# Side-chain substitutions in a minibinder against a sulfatase-modifying factor enzyme-like protein

The target was a sulfatase-modifying factor enzyme-like domain-containing protein from Chloroflexota.

Target sequence: MIGKTEKKAEAQSVQPPARIVWDTDGKEMIYIPAGEFIMGSEEGMENERPEHMVYVDAFYIDRYPVTIAEYKHFVDTTGRPVPCYHVEWADLSKYNWDPDTRLPPPGQEDHPVVLVTWDDARAYAAWAGKRLLSEAEWERAARFTDGRRWPWGNDFVLGRCNTQESGVGGTTPVGLYSPIGDSVEGVGDMVGNVWEWTSSLFRPYPYDANDGRESLHANGWRVLRGGSWMNDLDRARCTARLDGDFLFFSNVGFRCAVSAKVALDKLRDQGD

Starting binder sequence: KSKKQKMLIKMLAGLQELISAKRNYSDEELEKKKQEFLKKMRKLVKDNSENYTDDEKEELKKTLQLMAKHFNELRAKR

Structure prediction before any mutation:
């Protein structure tokens, strides 16, 4: 026993904070408790089947996708090449950064960063002291434990996320649809706006974290989740999956996570 | 915002779905899926032809051919 009678009161935190602000990137993160949830769907596309129970450990998730401003801080700090791509079949000029000035498109500082590869997203997460979500973690965060189709429930509601139905025709600032589009725990933009990179390799369900799909060094296509501004409401269901290898699209971004143990240990170490 | 831009967005979304399919299907199945994508997009342009100038229709047609070429290149790299 070290010290005084007061140290037990200090150490008697039984409940993790519901929300924290992460040091490195200043970003709000939401606590997702450990437990089982319903993953997959019998009603969706073949790659969403079967519906099954999955256990995830507690974690903190970024409340919103990583923004252009946040990604700019990362590339300015590390010197990593900025997002700039050219293809014959699409005009990306609205989303390309300037490779000479290294500046993003003006006026989109709070929009999700796009035109980022899986390797880019992983590098940002590592730099921030975080990681990408697994596919199971992503679905749990969007879907809660009751098998709902969208973060807010079982009926699509116009005006709660950015899909084709919004008519915007591009990304929107993160949090534009908060709180009415948020998950049960308050995570925003989980569906629509941008597809989000996960750490998981695309494999058939049932999901099994131990079947090699979570190997960060294995080659293969990583899963994207959530749908985007380019997709209709069906692709924005919590259970929709896309295996992606395209880095050029203006509708692909990411957000980060950290295990609850790591986050809580860090908070404790920062205190007296 | 423009009607041409809205059609290009649909084509890009369709291309994403087509590219996503390539890992799970044979070359014959992928060729069929590619042709279904092209047929669907061409029909949408035709059914909405009053929304586009002749130059815009030609641009949409060329874009679709470039998307098909890109898909073929990705498929060849499997």
């Amino acid at each position: 026993m070290i010290g005084k009678t007061e140290k037990k009161a200090e150490a008697q935190s039984v409940q993790p904070p519901a929300r924290i602000v992460w040091d490195t990137d200043g970003k709000e993160m939401i606590y997702i408790p450990a437990g089982e949830f319903i993953m997959g769907s019998e009603e969706g596309m073949e790659n969403e089947r079967p519906e099954h129970m999955v256990y995830v450990d507690a974690f903190y998730i970024d409340r919103y996708p990583v923004t252009i401003a946040e990604y700019k801080h990362f590339v300015d700090t590390t010197g990593r090449p900025v997002p700039c791509y050219h293809v014959e079949w699409a005009d990306l000029s609205k989303y390309n950064w300037d490779p000479d000035t290294r500046l993003p498109p003006p006026g989109q500082e709070d929009h999700p960063v796009v035109l980022v590869t899986w390797d880019d997203a992983r590098a940002y997460a590592a730099w921030a002291g975080k990681r990408l979500l697994s596919e199971a973690e992503w679905e749990r965060a969007a879907r809660f434990t009751d098998g709902r189709r969208w973060p807010w429930g079982n009926d699509f509601v116009l005006g709660r996320c950015n899909t084709q139905e919004s008519g915007v025709g591009g990304t929107t600032p993160v949090g534009l649809y908060s709180p009415i589009g948020d998950s049960v725990e308050g995570v925003g933009d989980m569906v629509g706006n941008v597809w989000e990179w996960t750490s998981s390799l695309f494999r058939p369900y049932p999901y099994d974290a131990n079947d090699g799909r979570e190997s960060l060094h294995a080659n293969g296509w990583r899963v994207l989740r959530g749908g985007s501004w380019m997709n209709d409401l069906d692709r924005a269901r919590c259970t929709a999956r896309l295996d992606g290898d395209f880095l050029f699209f203006s509708n692909v971004g990411f957000r980060c996570a950290v295990s609850a143990k790591v986050a809580l240990d860090k908070l404790r170490d920062q205190g007296d | 915002k423009s009607k041409k831009q809205k059609m290009l967005i649909k084509m890009l979304a369709g291309l994403q779905e087509l590219i996503s399919a390539k890992r799970n299907y044979s070359d014959e199945e992928l060729e069929k899926k590619k042709q279904e994508f092209l047929k669907k997009m061409r029909k949408l342009v035709k059914d909405n032809s009053e929304n586009y100038t002749d130059d815009e229709k030609e641009e949409l047609k060329k874009t679709l051919q470039l998307m098909a070429k890109h898909f073929n290149e990705l498929r060849a790299k499997r």

All structures and effects on binding were computed, so they are plausible estimates rather than measurements.

## The first helix and its partners in the third helix

The first trial changed binder glutamine 16 to leucine. In the first helix, Gln16 had rested against target Phe246 and Phe249 and hydrogen-bonded to target Asn251. The result was a large predicted loss, and the variant could not be placed reliably on the target. Leucine can lie against aromatic rings but has no amide, which suggested that the hydrogen bond mattered.

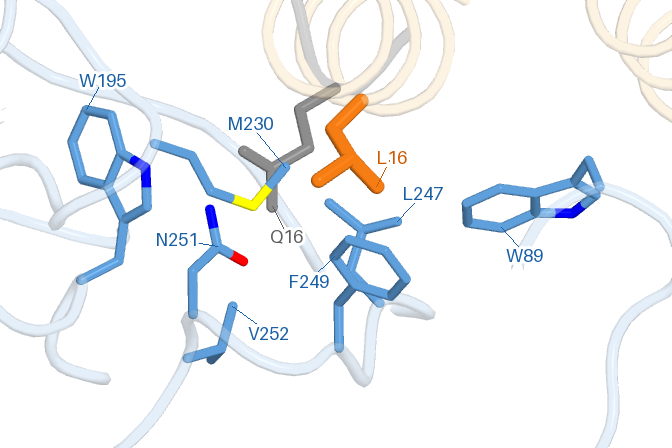
Binder glutamine 16 to leucine, with the old side chain in gray, the new one in orange, and target residues including Trp195, Phe249 and Asn251 in blue. The close-ups each come from a single predicted structure, whose polar contacts are dashed; a bond that most other predictions lack is treated as absent in the text.

The next trial combined alanine 13 to leucine with histidine 70 to asparagine. Binder Ala13 had touched target Met230, and His70, in the third helix, had met target Trp89. The pair scored far below the baseline. No dependable bound arrangement emerged, and crowding at position 13 could not be separated from removal of the ring at position 70.

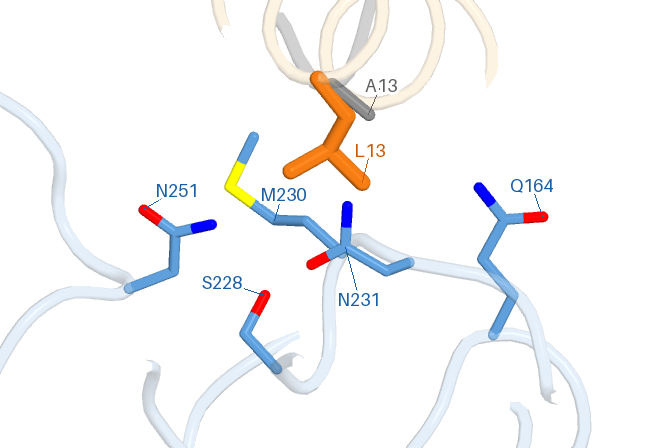
Alanine 13 to leucine, overlaid on the baseline pose near target Gln164, Met230 and Asn231.

Changing glutamine 16 to tyrosine put an aromatic ring in place of the amide beside target Phe246, Phe249 and Asn251. This was predicted to impair binding severely, leaving the binder's position uncertain. Tyrosine can form hydrogen bonds, but its bulky ring probably could not present a polar group where glutamine did.

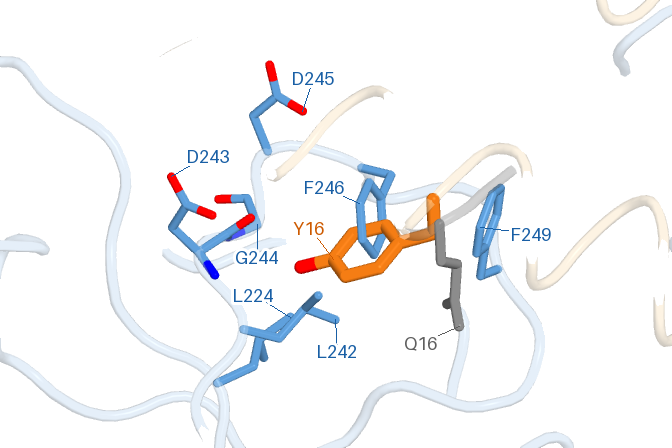
Glutamine 16 to tyrosine, overlaid on the baseline pose near target Leu242, Phe246 and Phe249.

Alanine 13 to tryptophan replaced the methyl group facing target Met230 with the largest side chain. The variant scored far below the baseline and had no well-defined docking. As a lone substitution, it suggested that the helix lay too close to the target here to admit an indole.

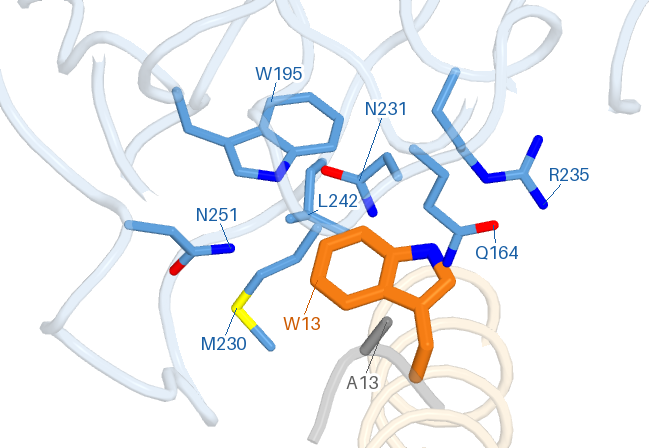
Alanine 13 to tryptophan among target Gln164, Trp195, Met230 and Asn231.

One helical turn along, glutamate 17 to tryptophan altered a binder residue that had lain against target Arg235 in a salt bridge. A large predicted loss followed, with no trustworthy new contacts. Tryptophan can stack on arginine, but that apparently could not replace the pairing of opposite charges.

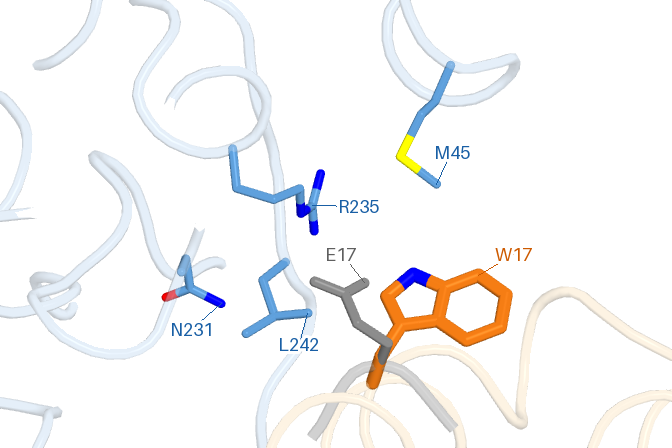
Glutamate 17 to tryptophan, overlaid on the baseline pose near target Asn231, Arg235 and Leu242.

Alanine 13 to leucine was then paired with lysine 69 to glutamate. Ala13 had contacted target Met230, whereas Lys69, in the binder's third helix, had only grazed target Glu88. Together they were predicted to impair binding greatly, and the complex was poorly defined. Extra bulk at position 13 and repulsion between the glutamates were both possible causes.

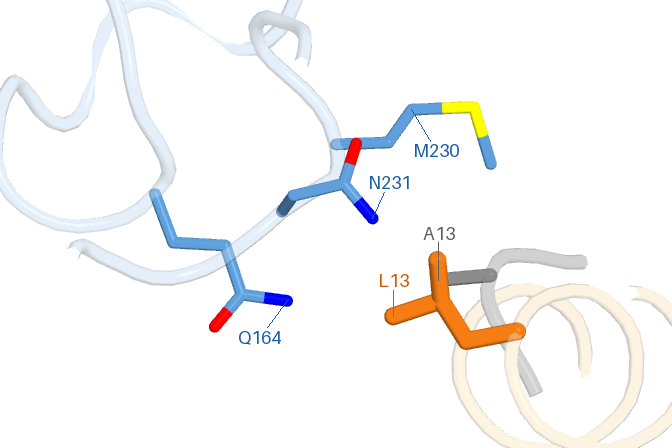
Alanine 13 to leucine beside target Gln164, Met230 and Asn231.

Another trial joined isoleucine 9 to valine with methionine 67 to leucine. Binder Ile9 had leaned on target Trp229 and Met230, and binder Met67 on target Trp89. This variant scored below the baseline, though less drastically than the preceding ones. Its placement was also uncertain. Both side chains stayed hydrophobic but became shorter or smaller, so either might have loosened the fit. The starting design remained the baseline.

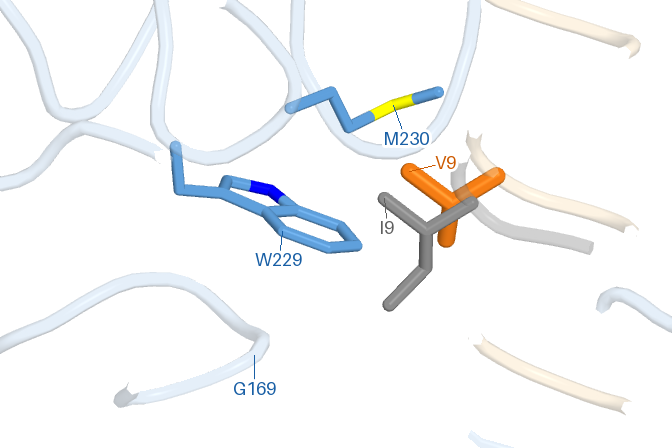
Isoleucine 9 to valine near target Gly169, Trp229 and Met230.

## The loop after the first helix

Asparagine 24 to histidine changed a binder loop residue that had made only glancing contact with target Phe202. The substitution brought a large predicted gain and was carried forward in a new baseline. His24 lay against target Phe202 and hydrogen-bonded to target Asp243. Its imidazole probably suited this spot by offering both a flat face and a hydrogen-bond donor. Elsewhere, binder Gln16, Ile19 and His70 gained contacts with target Leu242, Phe249 and Phe248, respectively, while binder Arg23 lost its contact with target Phe202.

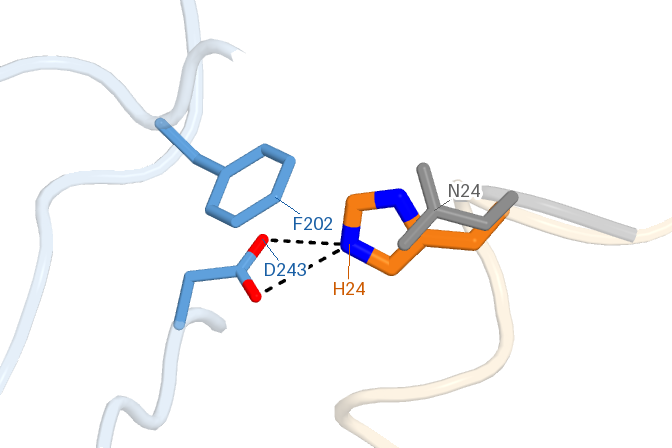
Asparagine 24 to histidine beside target Phe202 and Asp243.

## The helical faces near target Trp89, Met230 and Leu242

On the His24 baseline, leucine 66 to tyrosine altered a third-helix residue that had touched target Glu88 and Trp89. It scored far below that baseline. Tyr66 still met Trp89 but no longer Glu88. Binder Leu74 gained contact with Trp89 as binder Met67 lost it, and binder Leu12 and Leu15 parted from target Met230 and Phe249, respectively. The larger ring seemed to have shifted the seating of both helices.

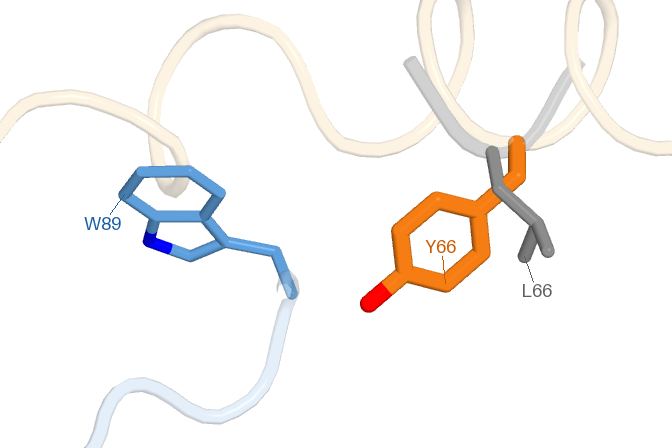
Leucine 66 to tyrosine beside target Trp89, with the earlier binder overlaid on the new pose.

Leucine 12 to lysine changed a first-helix side chain lying between target Trp89 and Met230. The predicted loss was large, and no reliable complex was obtained. A charged amine was probably costly to shield from water between these nonpolar neighbors.

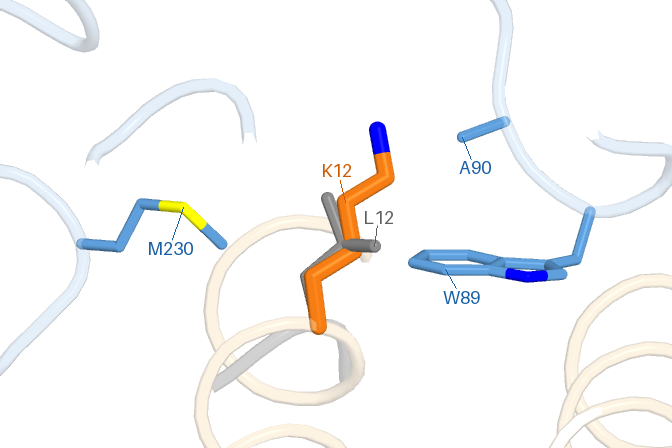
Leucine 12 to lysine near target Trp89, Ala90 and Met230.

Serine 20 to proline came next. Near the end of the first helix, Ser20 had touched target Leu242 and hydrogen-bonded to the backbone and side chain of target Asp243. Proline was predicted to impair binding sharply, with the binding mode left unresolved. It removed the hydroxyl and may also have distorted the helix, since it lacks a backbone amide hydrogen.

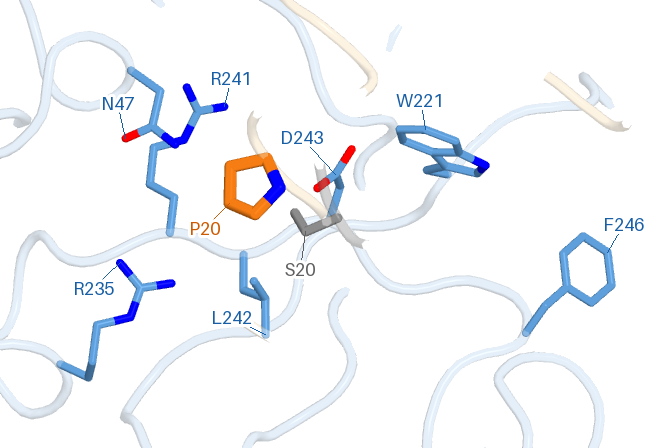
Serine 20 to proline among target Trp221, Leu242, Asp243 and Phe246.

Alanine 13 to methionine placed a long, flexible side chain at the contact with target Met230. This scored far below the baseline and gave no convincing placement. Taken with the tryptophan and leucine variants, it pointed to a size limit that flexibility could not overcome.

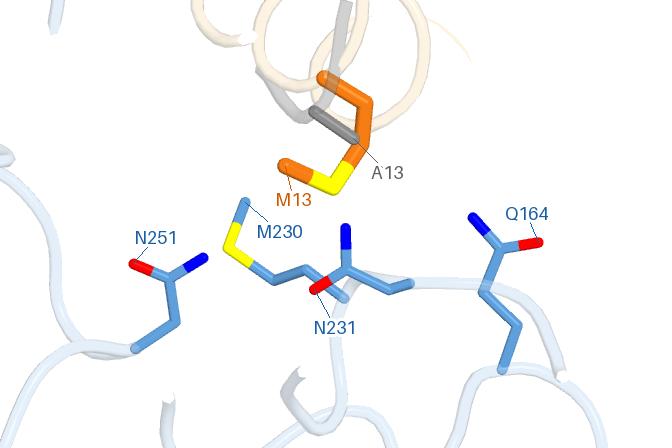
Alanine 13 to methionine near target Gln164, Met230, Asn231 and Asn251.

Lysine 69 to methionine altered a binder residue with no consistent target contact in this baseline. The outcome was a large predicted loss, and the bound orientation became unclear. The contacts did not explain this result.

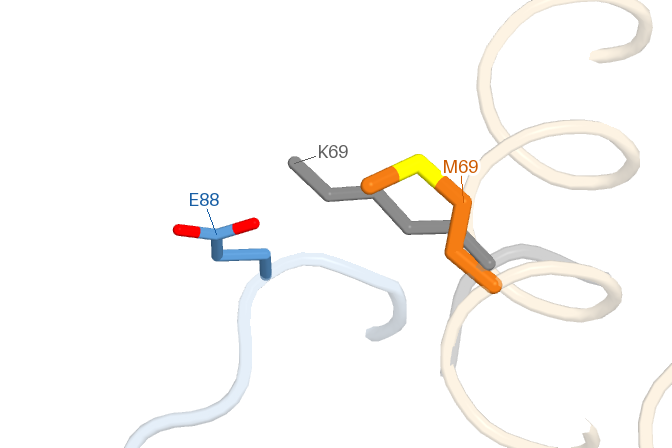
Lysine 69 to methionine near target Glu88.

Glutamine 16 to leucine was tried again, now with His24 present and Gln16 touching target Leu242 as well as Phe246, Phe249 and Asn251. Once more it scored far below the baseline, without a dependable pose. The altered loop apparently could not compensate for removing this amide.

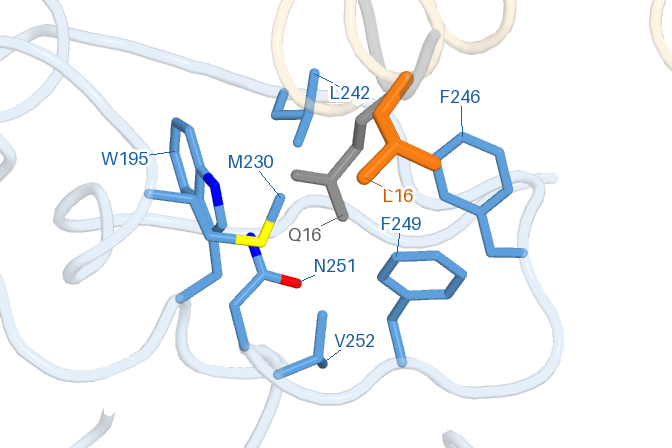
Glutamine 16 to leucine among target Leu242, Phe246, Phe249 and Asn251.

At the neighboring binder position, leucine 15 to aspartate replaced a side chain that had spanned target Trp89 and Phe249. It was predicted to impair binding heavily, and new contacts could not be assigned. A short carboxylate would be expected to cover those rings poorly and to prefer water.

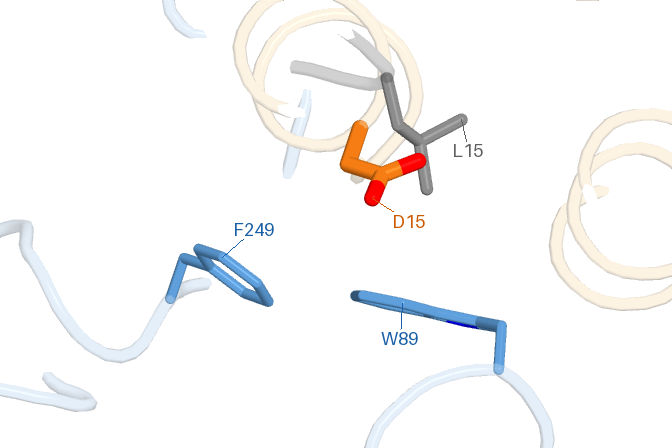
Leucine 15 to aspartate beside target Trp89 and Phe249.

## Binder position 12 and the contacts with target Trp221

Leucine 12 to tryptophan was combined with arginine 23 to valine. Leu12 had contacted target Trp89 and Met230, and Arg23, in the binder loop, had lain along target Trp221. The pair produced a large predicted loss and no settled binding geometry. The indole may have been too large, or valine too short to reach Trp221; the trial did not distinguish these.

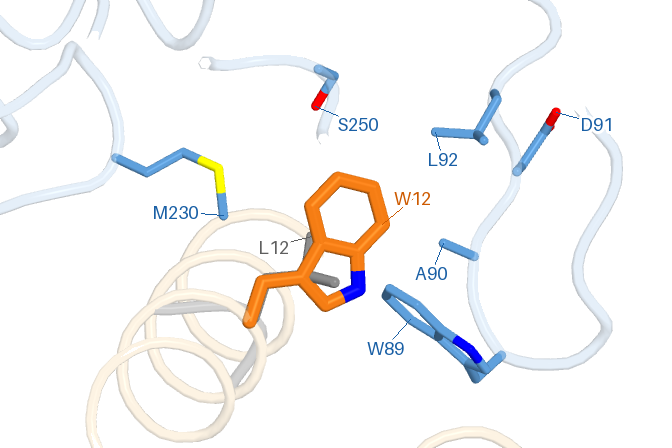
Leucine 12 to tryptophan near target Trp89, Ala90 and Met230.

Leucine 12 to glutamine was combined with lysine 22 to isoleucine. Leu12 had sat between target Trp89 and Met230, while Lys22, at the end of the first helix, had touched target Trp221. This variant scored far above the baseline and replaced it. Gln12 and Ile22 kept the partners of the residues they succeeded. Binder Gln16 added a hydrogen bond to target Trp195, binder Ile19 reached target Trp221, and His24 settled against target Asp243, whose hydrogen bond with binder Ser20 was lost. Glutamine may have fitted because it has neither lysine's charge nor tryptophan's bulk, and isoleucine may have offered Trp221 a better nonpolar surface. Neither substitution was tested alone, so the gain could be assigned only to the pair.

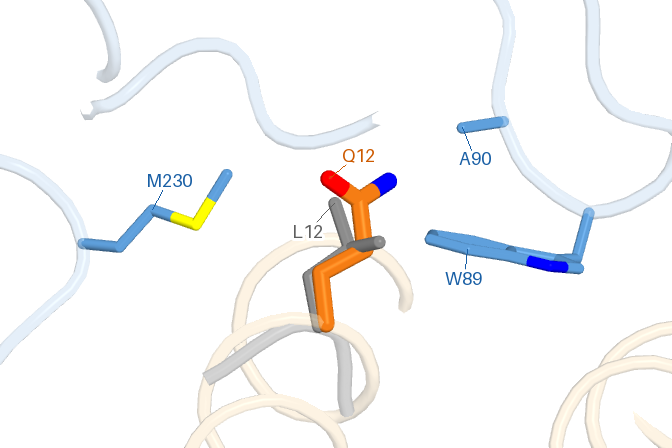
Leucine 12 to glutamine near target Trp89, Ala90 and Met230.

## The whole interface

The best design overall carried leucine 12 to glutamine, lysine 22 to isoleucine and asparagine 24 to histidine. It scored far above the starting design, and its interface was predicted with confidence.

Final binder sequence: KSKKQKMLIKMQAGLQELISAIRHYSDEELEKKKQEFLKKMRKLVKDNSENYTDDEKEELKKTLQLMAKHFNELRAKR

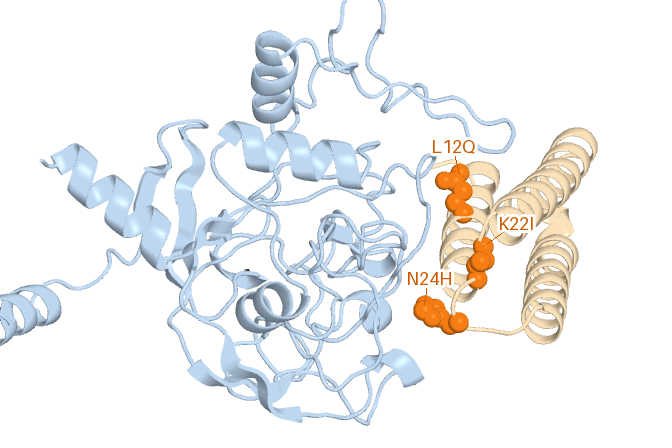
The final complex, with the target in pale blue, the binder in pale orange and side chains that differ from the start as orange spheres.

The predictions favored a first helix that combined close nonpolar packing with well-placed polar groups. Binder Gln16 supplied an amide for target Trp195 and Asn251, binder Glu17 a negative charge for target Arg235, and binder Ala13 a small side chain against target Met230. Hydrophobic residues at binder positions 9, 15 and 19 covered the target's aromatic rings. The clearest gain from a single substitution came from histidine at position 24, a polar ring serving both target Phe202 and Asp243. Gln12 and Ile22 were favored together, while binder Leu66, Met67 and His70 held the third helix around target Trp89.

The predictions disfavored enlarging binder position 13, replacing Gln16 with leucine or tyrosine, and introducing lysine at 12, aspartate at 15, tryptophan at 17, proline at 20 or tyrosine at 66. They also favored retaining Lys69, although its contacts gave no clear reason.